Substitutions in a nanobody against a Cannabaceae S-protein homolog

Target, an S-protein homolog from Cannabaceae: MRMNNNSISIFGVILGLLLCMNNYSCVNAEYTVYITNFLDVNTTVSVHCKSADDDLGTHIVSYGDNFNWSFNINFFRTTLFYCDMSTSKGDLKGHFVVFDAQKYDCHDNKCYWDVSKSGLYLFNYRLNKYELQYSWPKSIVANQ

Starting nanobody, numbered sequentially rather than by an antibody scheme: EVQLVESGGGLVQAGGSLRLSCVASGIDISKARLAWYRQPPGNERDWVATITSNILIYADSVKGRFTVSRDNAKNTLYLQMNSLEPEDTATYYCWDQRNDIWGQGTLVTVSS

In silico complex, binder last:
Amino acid sequence: MRMNNNSISIFGVILGLLLCMNNYSCVNAEYTVYITNFLDVNTTVSVHCKSADDDLGTHIVSYGDNFNWSFNINFFRTTLFYCDMSTSKGDLKGHFVVFDAQKYDCHDNKCYWDVSKSGLYLFNYRLNKYELQYSWPKSIVANQ
Amino acid sequence: EVQLVESGGGLVQAGGSLRLSCVASGIDISKARLAWYRQPPGNERDWVATITSNILIYADSVKGRFTVSRDNAKNTLYLQMNSLEPEDTATYYCWDQRNDIWGQGTLVTVSS
């Protein structure tokens, strides 16, 4: 039996059907990730996100706007999306995991990210506010 | 300087509706991270909803009954409250996360 997210086995299908018969989670399997530019009015952010199966292309996000996409997670809950981001001013760039089916418990299957000068914030439903998850990597030149 | 002023609170019967306003100055609300909170008598402040541009996030207790909107021309944030219950009785505040500024609050009383 293969354990990657591109494979569906008869065993996995049978187990999934049994879980759906006893659980509401199957009804709400679709997730949406939002990447919102919260930098400043004069700065755009380039966002290029991928998973193992999908390349979402590069999107230029203006201040206050967002890039978002919806997807279903695989049966084994191994779905992962990561994004390369860079600012139009060229001073900030990074590579970030923005969805991990094993880690993120996003409320109502929606994960809300803000991109800011200090880093990437994720809305934390337990704290009811955006909370810093990643700082931007520092440039070696900037540290010298 | 950033200032937030809430208004529109009052006494309303259970099942009724009320619209609160939060007038902002010193920020452009169309590009701000704003939230509504409420403080029931004798309790801590509870989160109600967050708005950032076109992203709206609601607490489960108000989802489907409350709606947040903004009027950018008036630099005003609204909270439309429908199907009010006595448990919605609280002082309602708006909050600007970036500047950590609160309004003074507006009291809503829902009678049974």
């Amino acid at each position: 039996m293969r354990m990657n997210n591109n494979s569906i086995s008869i065993f996995g299908v049978i187990l999934g059907l049994l879980l759906c018969m006893n659980n509401y989670s199957c009804v709400n399997a679709e997730y949406t990730v939002y990447i919102t530019n919260f930098l400043d009015v004069n700065t755009t952010v380039s966002v290029h996100c991928k998973s193992a199966d999908d390349d979402l292309g590069t999107h230029i996000v203006s201040y206050g706007d967002n890039f978002n996409w919806s997807f279903n997670i695989n049966f084994f809950r191994t779905t992962l999306f990561y994004c390369d981001m860079s600012t139009s001013k060229g001073d900030l760039k990074g590579h970030f995991v923005v969805f991990d089916a094993q880690k993120y418990d996003c409320h109502d299957n929606k994960c809300y990210w803000d991109v800011s000068k200090s880093g990437l914030y994720l809305f934390n439903y337990r704290l009811n506010k955006y909370e810093l998850q990643y700082s931007w990597p520092k440039s070696i030149v900037a540290n010298q | 300087e950033v200032q937030l002023v809430e208004s529109g609170g009052g006494l309303v019967q259970a099942g009724g509706s009320l619209r609160l306003s939060c007038v902002a100055s010193g920020i452009d609300i169309s590009k701000a991270r704003l939230a509504w909170y409420r403080q029931p008598p004798g309790n801590e402040r509870d989160w109600v909803a967050t708005i950032t541009s076109n992203i709206l996030i609601y607490a489960d207790s108000v989802k489907g009954r409350f709606t947040v909107s903004r009027d950018n021309a008036k630099n005003t944030l609204y909270l439309q409250m429908n199907s009010l219950e006595p448990e919605d009785t609280a002082t309602y505040y708006c909050w600007d996360q970036r500047n950590d500024i609160w309004g003074q609050g507006t009291l809503v009383t829902v009678s049974s």

All structures and binding effects here were computed, not measured, and may be mistaken.

Trial 1. R98Y made the starting design, the initial reference, far less likely to bind, by the model. In CDR3, Arg98 had packed against target Phe38 and hydrogen-bonded to its backbone and to target Tyr63. The variant had no reliable pose, perhaps because a rigid ring could not reproduce arginine's reach and multiple donors.

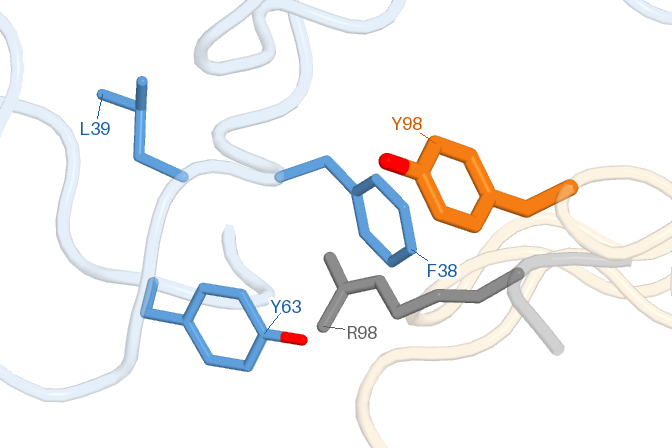
R98Y near target Phe38, Leu39 and Tyr63, with the old side chain gray, the new one orange and the target blue. Throughout, dashed lines are the polar contacts of just the one model drawn; a bond that most other predictions lack is treated as absent in the text.

Trial 2. With T50R, the nanobody was predicted to bind better. Like threonine, this CDR2 arginine rested on target Phe123, but it also hydrogen-bonded to the side chain and backbone of target Asn128, a likely source of the gain. Binder Tyr58 added a backbone hydrogen bond to target Tyr125, while binder Ser53 stopped packing against target Gly64. This became the reference.

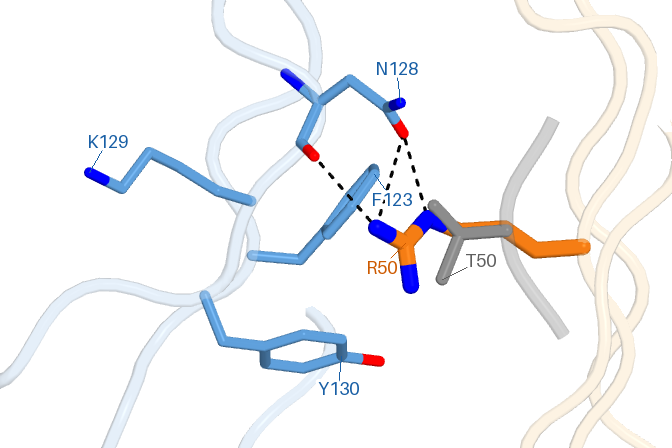
T50R beside target Phe123, Asn128 and Tyr130.

Trial 3. N54R/A59K was predicted to bind far worse. In CDR2, Asn54 had hydrogen-bonded to target Asn66, and Ala59 had only grazed target Tyr125. The model could not confidently place the variant with two long, positive side chains, and their effects could not be separated.

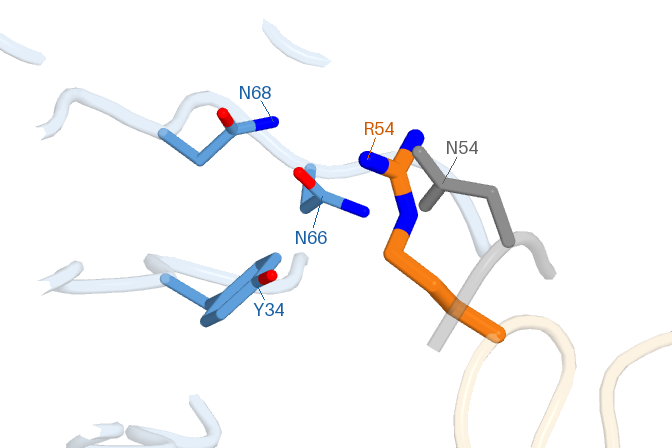
N54R near target Tyr34, Asn66 and Asn68.

Trial 4. I57E/Y58L, also in CDR2, left the design much less likely to bind, by the model. Ile57 had lain against target Tyr112, Phe123 and Tyr125, and the Tyr58 backbone had bonded to that last residue. No dependable pose emerged. Burying a carboxylate among aromatic rings was a plausible cost, though Leu58 may have contributed.

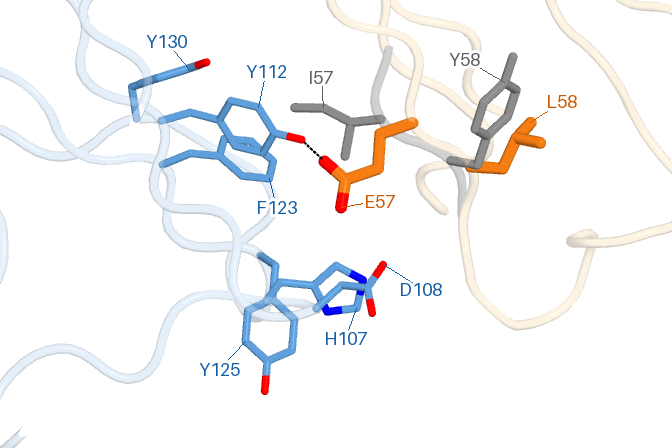
I57E/Y58L near target Tyr112, Phe123 and Tyr125.

Trial 5. L56I/Q97E was predicted to bind better and became the reference. CDR2 position 56 only brushed target Tyr112 before and after, and CDR3 position 97 made no stable contact as either residue. Binder Ile57 and Tyr58 both lost their contacts with target Tyr125, so the contacts did not explain the gain.

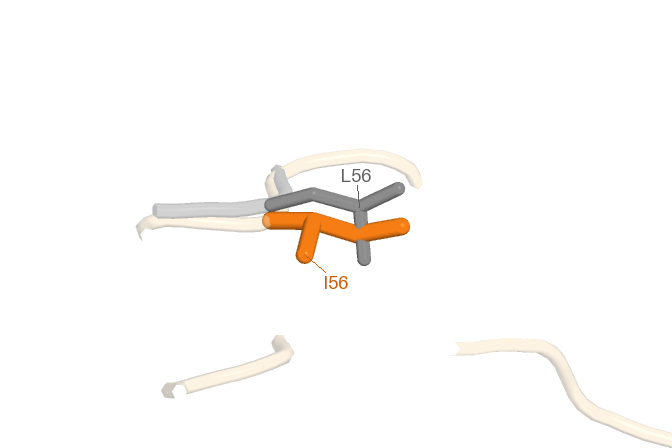
L56I, with no target residue near enough to draw.

Trial 6. By the model, R33S/R50K was far less likely to bind. Arg33, in CDR1, had packed against target Phe38 and Tyr130 and formed a salt bridge with target Asp114, while Arg50 had engaged target Phe123 and Asn128. The variant lacked a credible pose. Serine gave up both length and charge whereas lysine kept them, making position 33 the likelier cause.

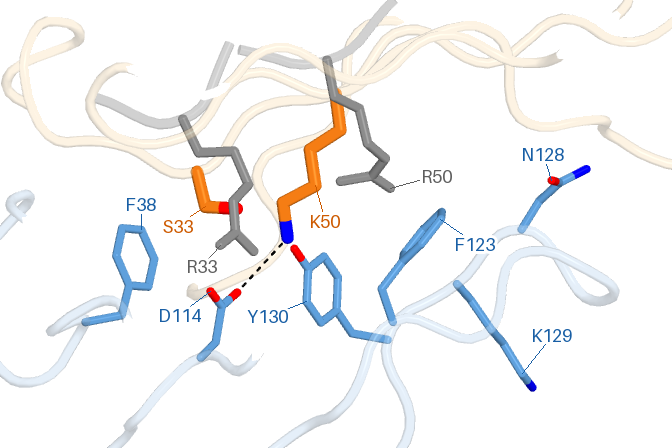
R33S/R50K among target Phe38, Asp114, Phe123, Asn128 and Tyr130.

Trial 7. S53N/I57L was predicted to bind much worse. Where CDR2 Ser53 had made only glancing contacts, asparagine hydrogen-bonded to target Asp65 and the backbone of target Gly64. Leu57 kept isoleucine's packing on target Tyr112 and Phe123. Hydrogen bonds also appeared from the binder Tyr58 backbone to target Tyr125 and from binder Arg98 to the target Leu39 backbone. These contacts left the decline unexplained.

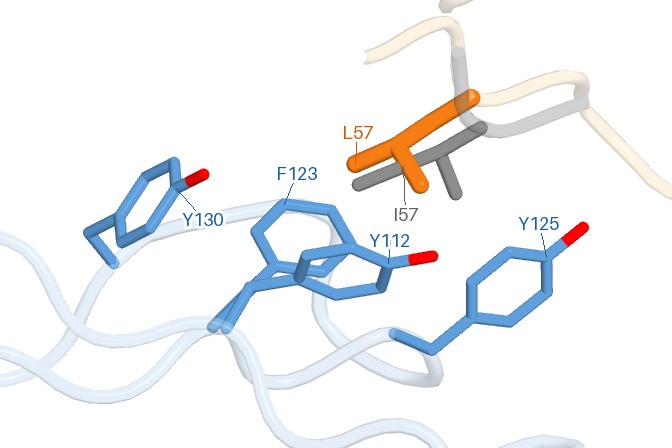
I57L beside target Tyr112, Phe123 and Tyr125.

Trial 8. T52Q/A59F made the design more likely to bind, by the model, and was carried forward as the reference. In CDR2, Thr52 had just skimmed target Thr36 and Gly64, whereas the longer glutamine packed against target Phe38. Phe59, like alanine, scarcely met target Tyr125. Binder Arg98 gained a hydrogen bond to the target Leu39 backbone. Fuller coverage around Phe38 may have helped, but this trial isolated neither substitution.

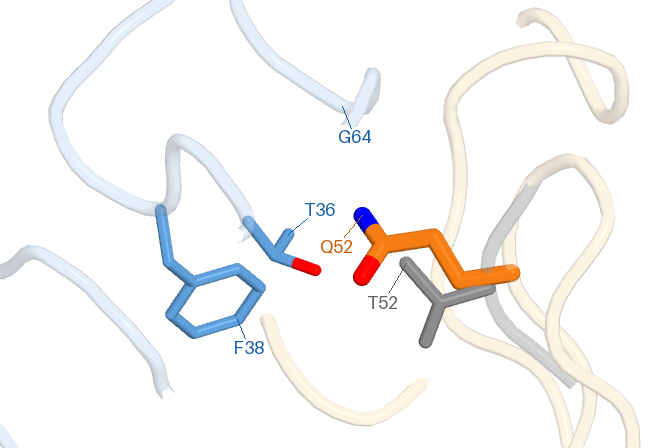
T52Q near target Thr36, Phe38 and Gly64.

Trial 9. R33Y alone was predicted to bind far worse. Arginine's packing on target Phe38 and Tyr130 and its salt bridge with target Asp114 gave way to an uncertain pose. Tyrosine offered a ring to the aromatic neighbors but no charge, suggesting that pairing with the aspartate mattered.

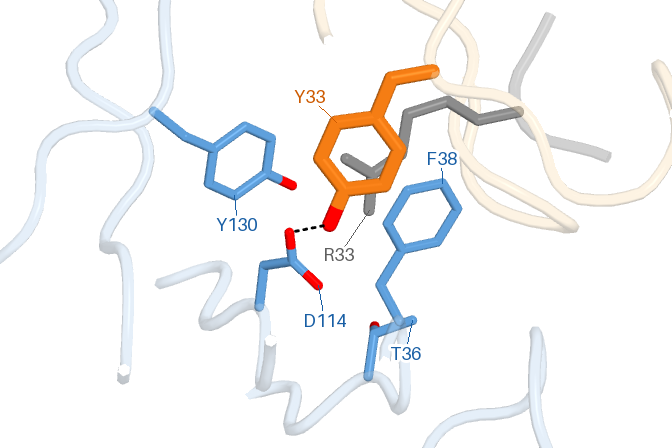
R33Y among target Phe38, Asp114 and Tyr130.

Trial 10. R33I/I56V was also far less likely to bind, by the model, and yielded no reliable pose. Binder Ile56 had been marginal to target Tyr112, whereas Ile33 could not replace the salt bridge to target Asp114. Serine, tyrosine and isoleucine at position 33 had all accompanied large declines, consistent with a need for a long, positive side chain.

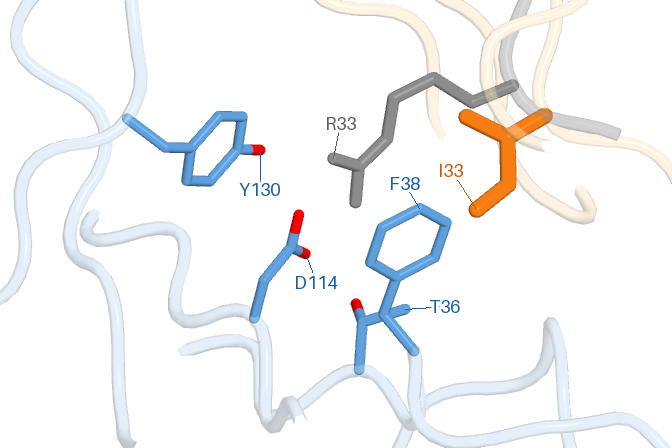
R33I among target Phe38, Asp114 and Tyr130.

Trial 11. K31R/F59L was predicted to bind about as well as the reference, which was retained. In CDR1, Lys31 had formed a salt bridge with target Asp65, while arginine only brushed target Val41, Tyr63 and Gly64. Leu59 stayed as peripheral to target Tyr125 as phenylalanine. Unless the effects canceled, neither the salt bridge nor the ring was essential.

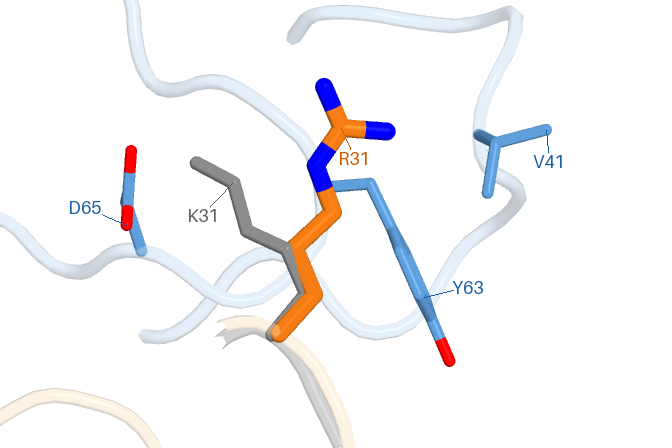
K31R near target Val41, Tyr63 and Asp65.

Trial 12. With Q52N, the design was predicted to bind worse. One methylene shorter, asparagine lost the packing on target Phe38 and, like the original threonine, merely grazed target Thr36 and Gly64. Reach therefore seemed to matter more than the amide, supporting a role for Gln52 in trial 8.

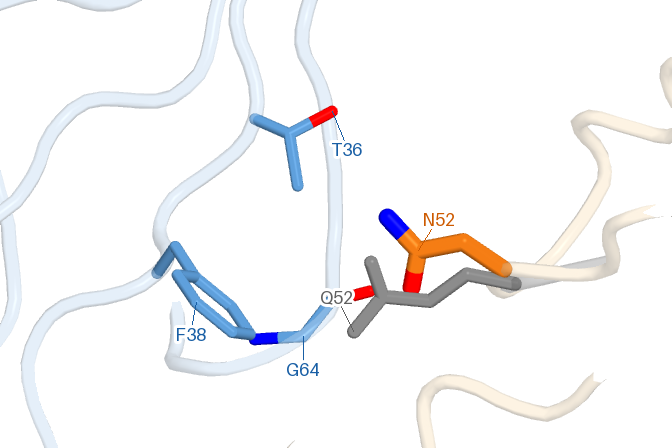
Q52N near target Thr36, Phe38 and Gly64.

Trial 13. R50M/N54I made binding far less likely, by the model. Met50 lost the contacts with target Phe123 and Asn128 and only skimmed target Tyr130. Ile54 exchanged the hydrogen bond to target Asn66 for faint contacts. In the framework, Tyr37 lost a hydrogen bond to target Asn128, Trp47 shifted from target Tyr125 to Phe123, and Asp60 moved away from the like-charged target Asp108. Binder Phe59 and Glu97 gained packing on target Asn128 and Phe38, respectively, which apparently could not offset the lost hydrogen bonds.

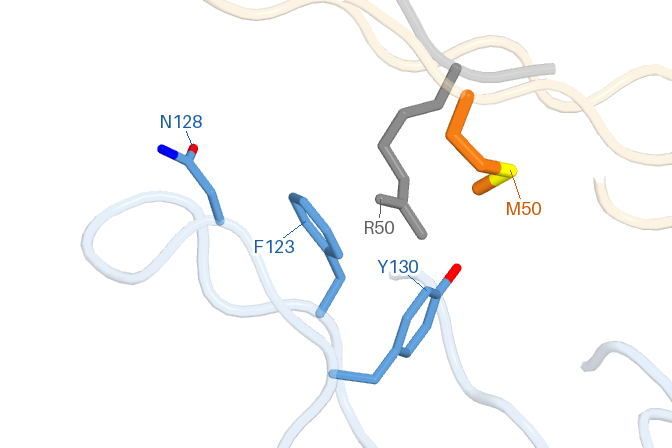
R50M beside target Phe123, Asn128 and Tyr130.

Trial 14. For N54L/I55V, the prediction was much worse binding. Leu54 made no lasting contact, and the smaller Val55 kept target Tyr34 and Tyr112 but lost Asn66. Binder Gln52 traded packing on target Phe38 for a hydrogen bond to target Tyr130. Every replacement of binder Asn54 had accompanied a large decline, suggesting that its bond to target Asn66 mattered, though none was tested alone.

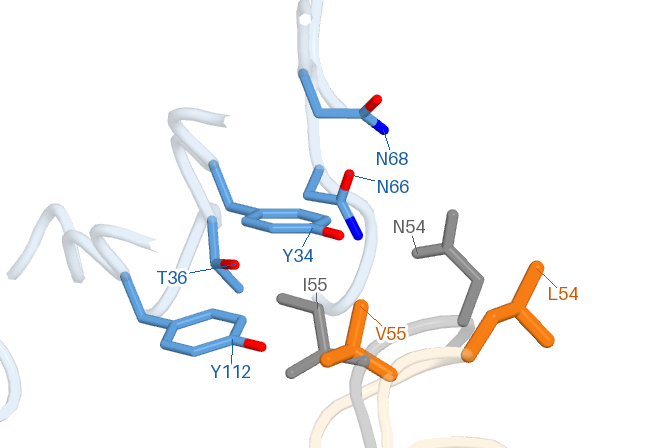
N54L/I55V near target Tyr34, Asn66 and Tyr112.

Trial 15. I56L left the design about as likely to bind, by the model, and the reference stood. Both isomers only brushed target Tyr112. This neutral reversion pointed to Q97E as the likelier contributor in trial 5, although the background had since changed.

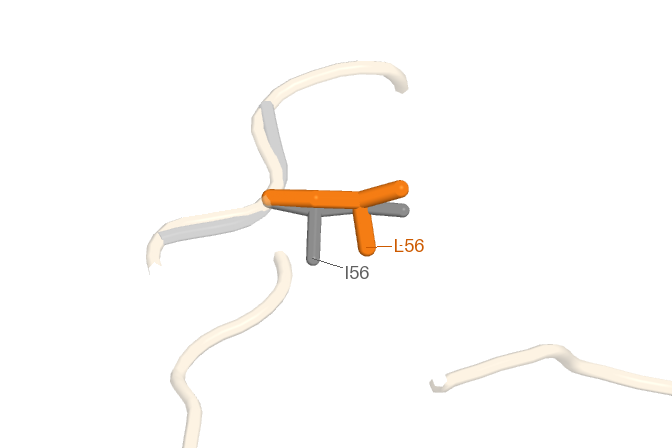
I56L, with no target residue within drawing range.

Trial 16. R50K was predicted to bind about the same and was not adopted. Lysine preserved the packing on target Phe123 and the hydrogen bond to target Asn128, and binder Phe59 settled against target Tyr125. A long hydrogen-bond donor thus appeared sufficient, further implicating R33S in trial 6.

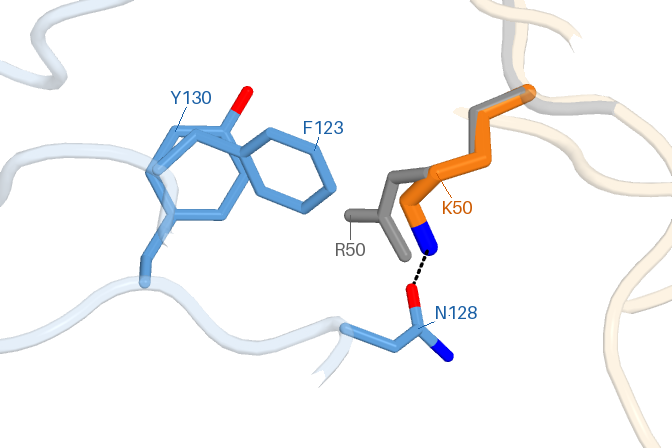
R50K beside target Phe123, Asn128 and Tyr130.

The best design was the reference from trial 8, carrying T50R/T52Q/L56I/A59F/Q97E. It had a confidently modelled interface and was predicted to bind far better than the start.

Final sequence: EVQLVESGGGLVQAGGSLRLSCVASGIDISKARLAWYRQPPGNERDWVARIQSNIIIYFDSVKGRFTVSRDNAKNTLYLQMNSLEPEDTATYYCWDERNDIWGQGTLVTVSS

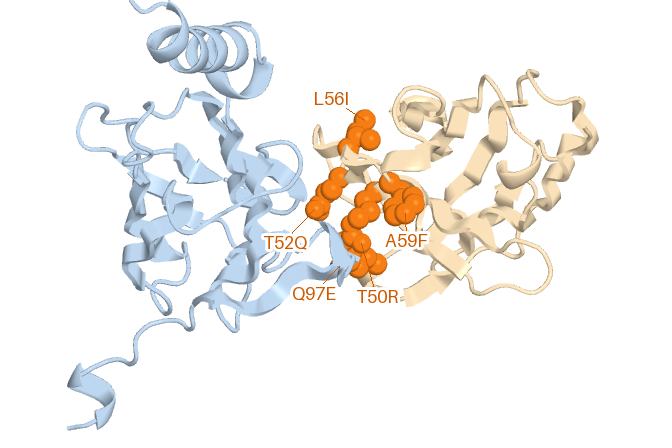
The final complex, with the target pale blue, the binder pale orange and the side chains changed from the start as orange spheres.

Overall, the predictions favored long side chains that lay against the target's aromatic rings while reaching polar partners. These were binder Arg33 at target Phe38, Tyr130 and Asp114, Arg98 at target Tyr63 and the Phe38 and Leu39 backbone, and arginine or lysine at position 50 for target Phe123 and Asn128. Binder position 52 preferred glutamine's reach to target Phe38. Less directly, the predictions supported keeping binder Asn54 opposite target Asn66, and Ile55 and Ile57 against target Tyr34, Tyr112 and Phe123. Framework Tyr37, Trp47, Asp60 and Lys63 also contacted the target but were never varied, while binder positions 31, 56 and 59 tolerated modest changes. The substitutions to avoid, by the model, were tyrosine at 33 or 98, a shorter side chain at 52 and, on evidence from paired changes, other neutral residues at 33, nonpolar ones at 50 or 54 and an acid at 57.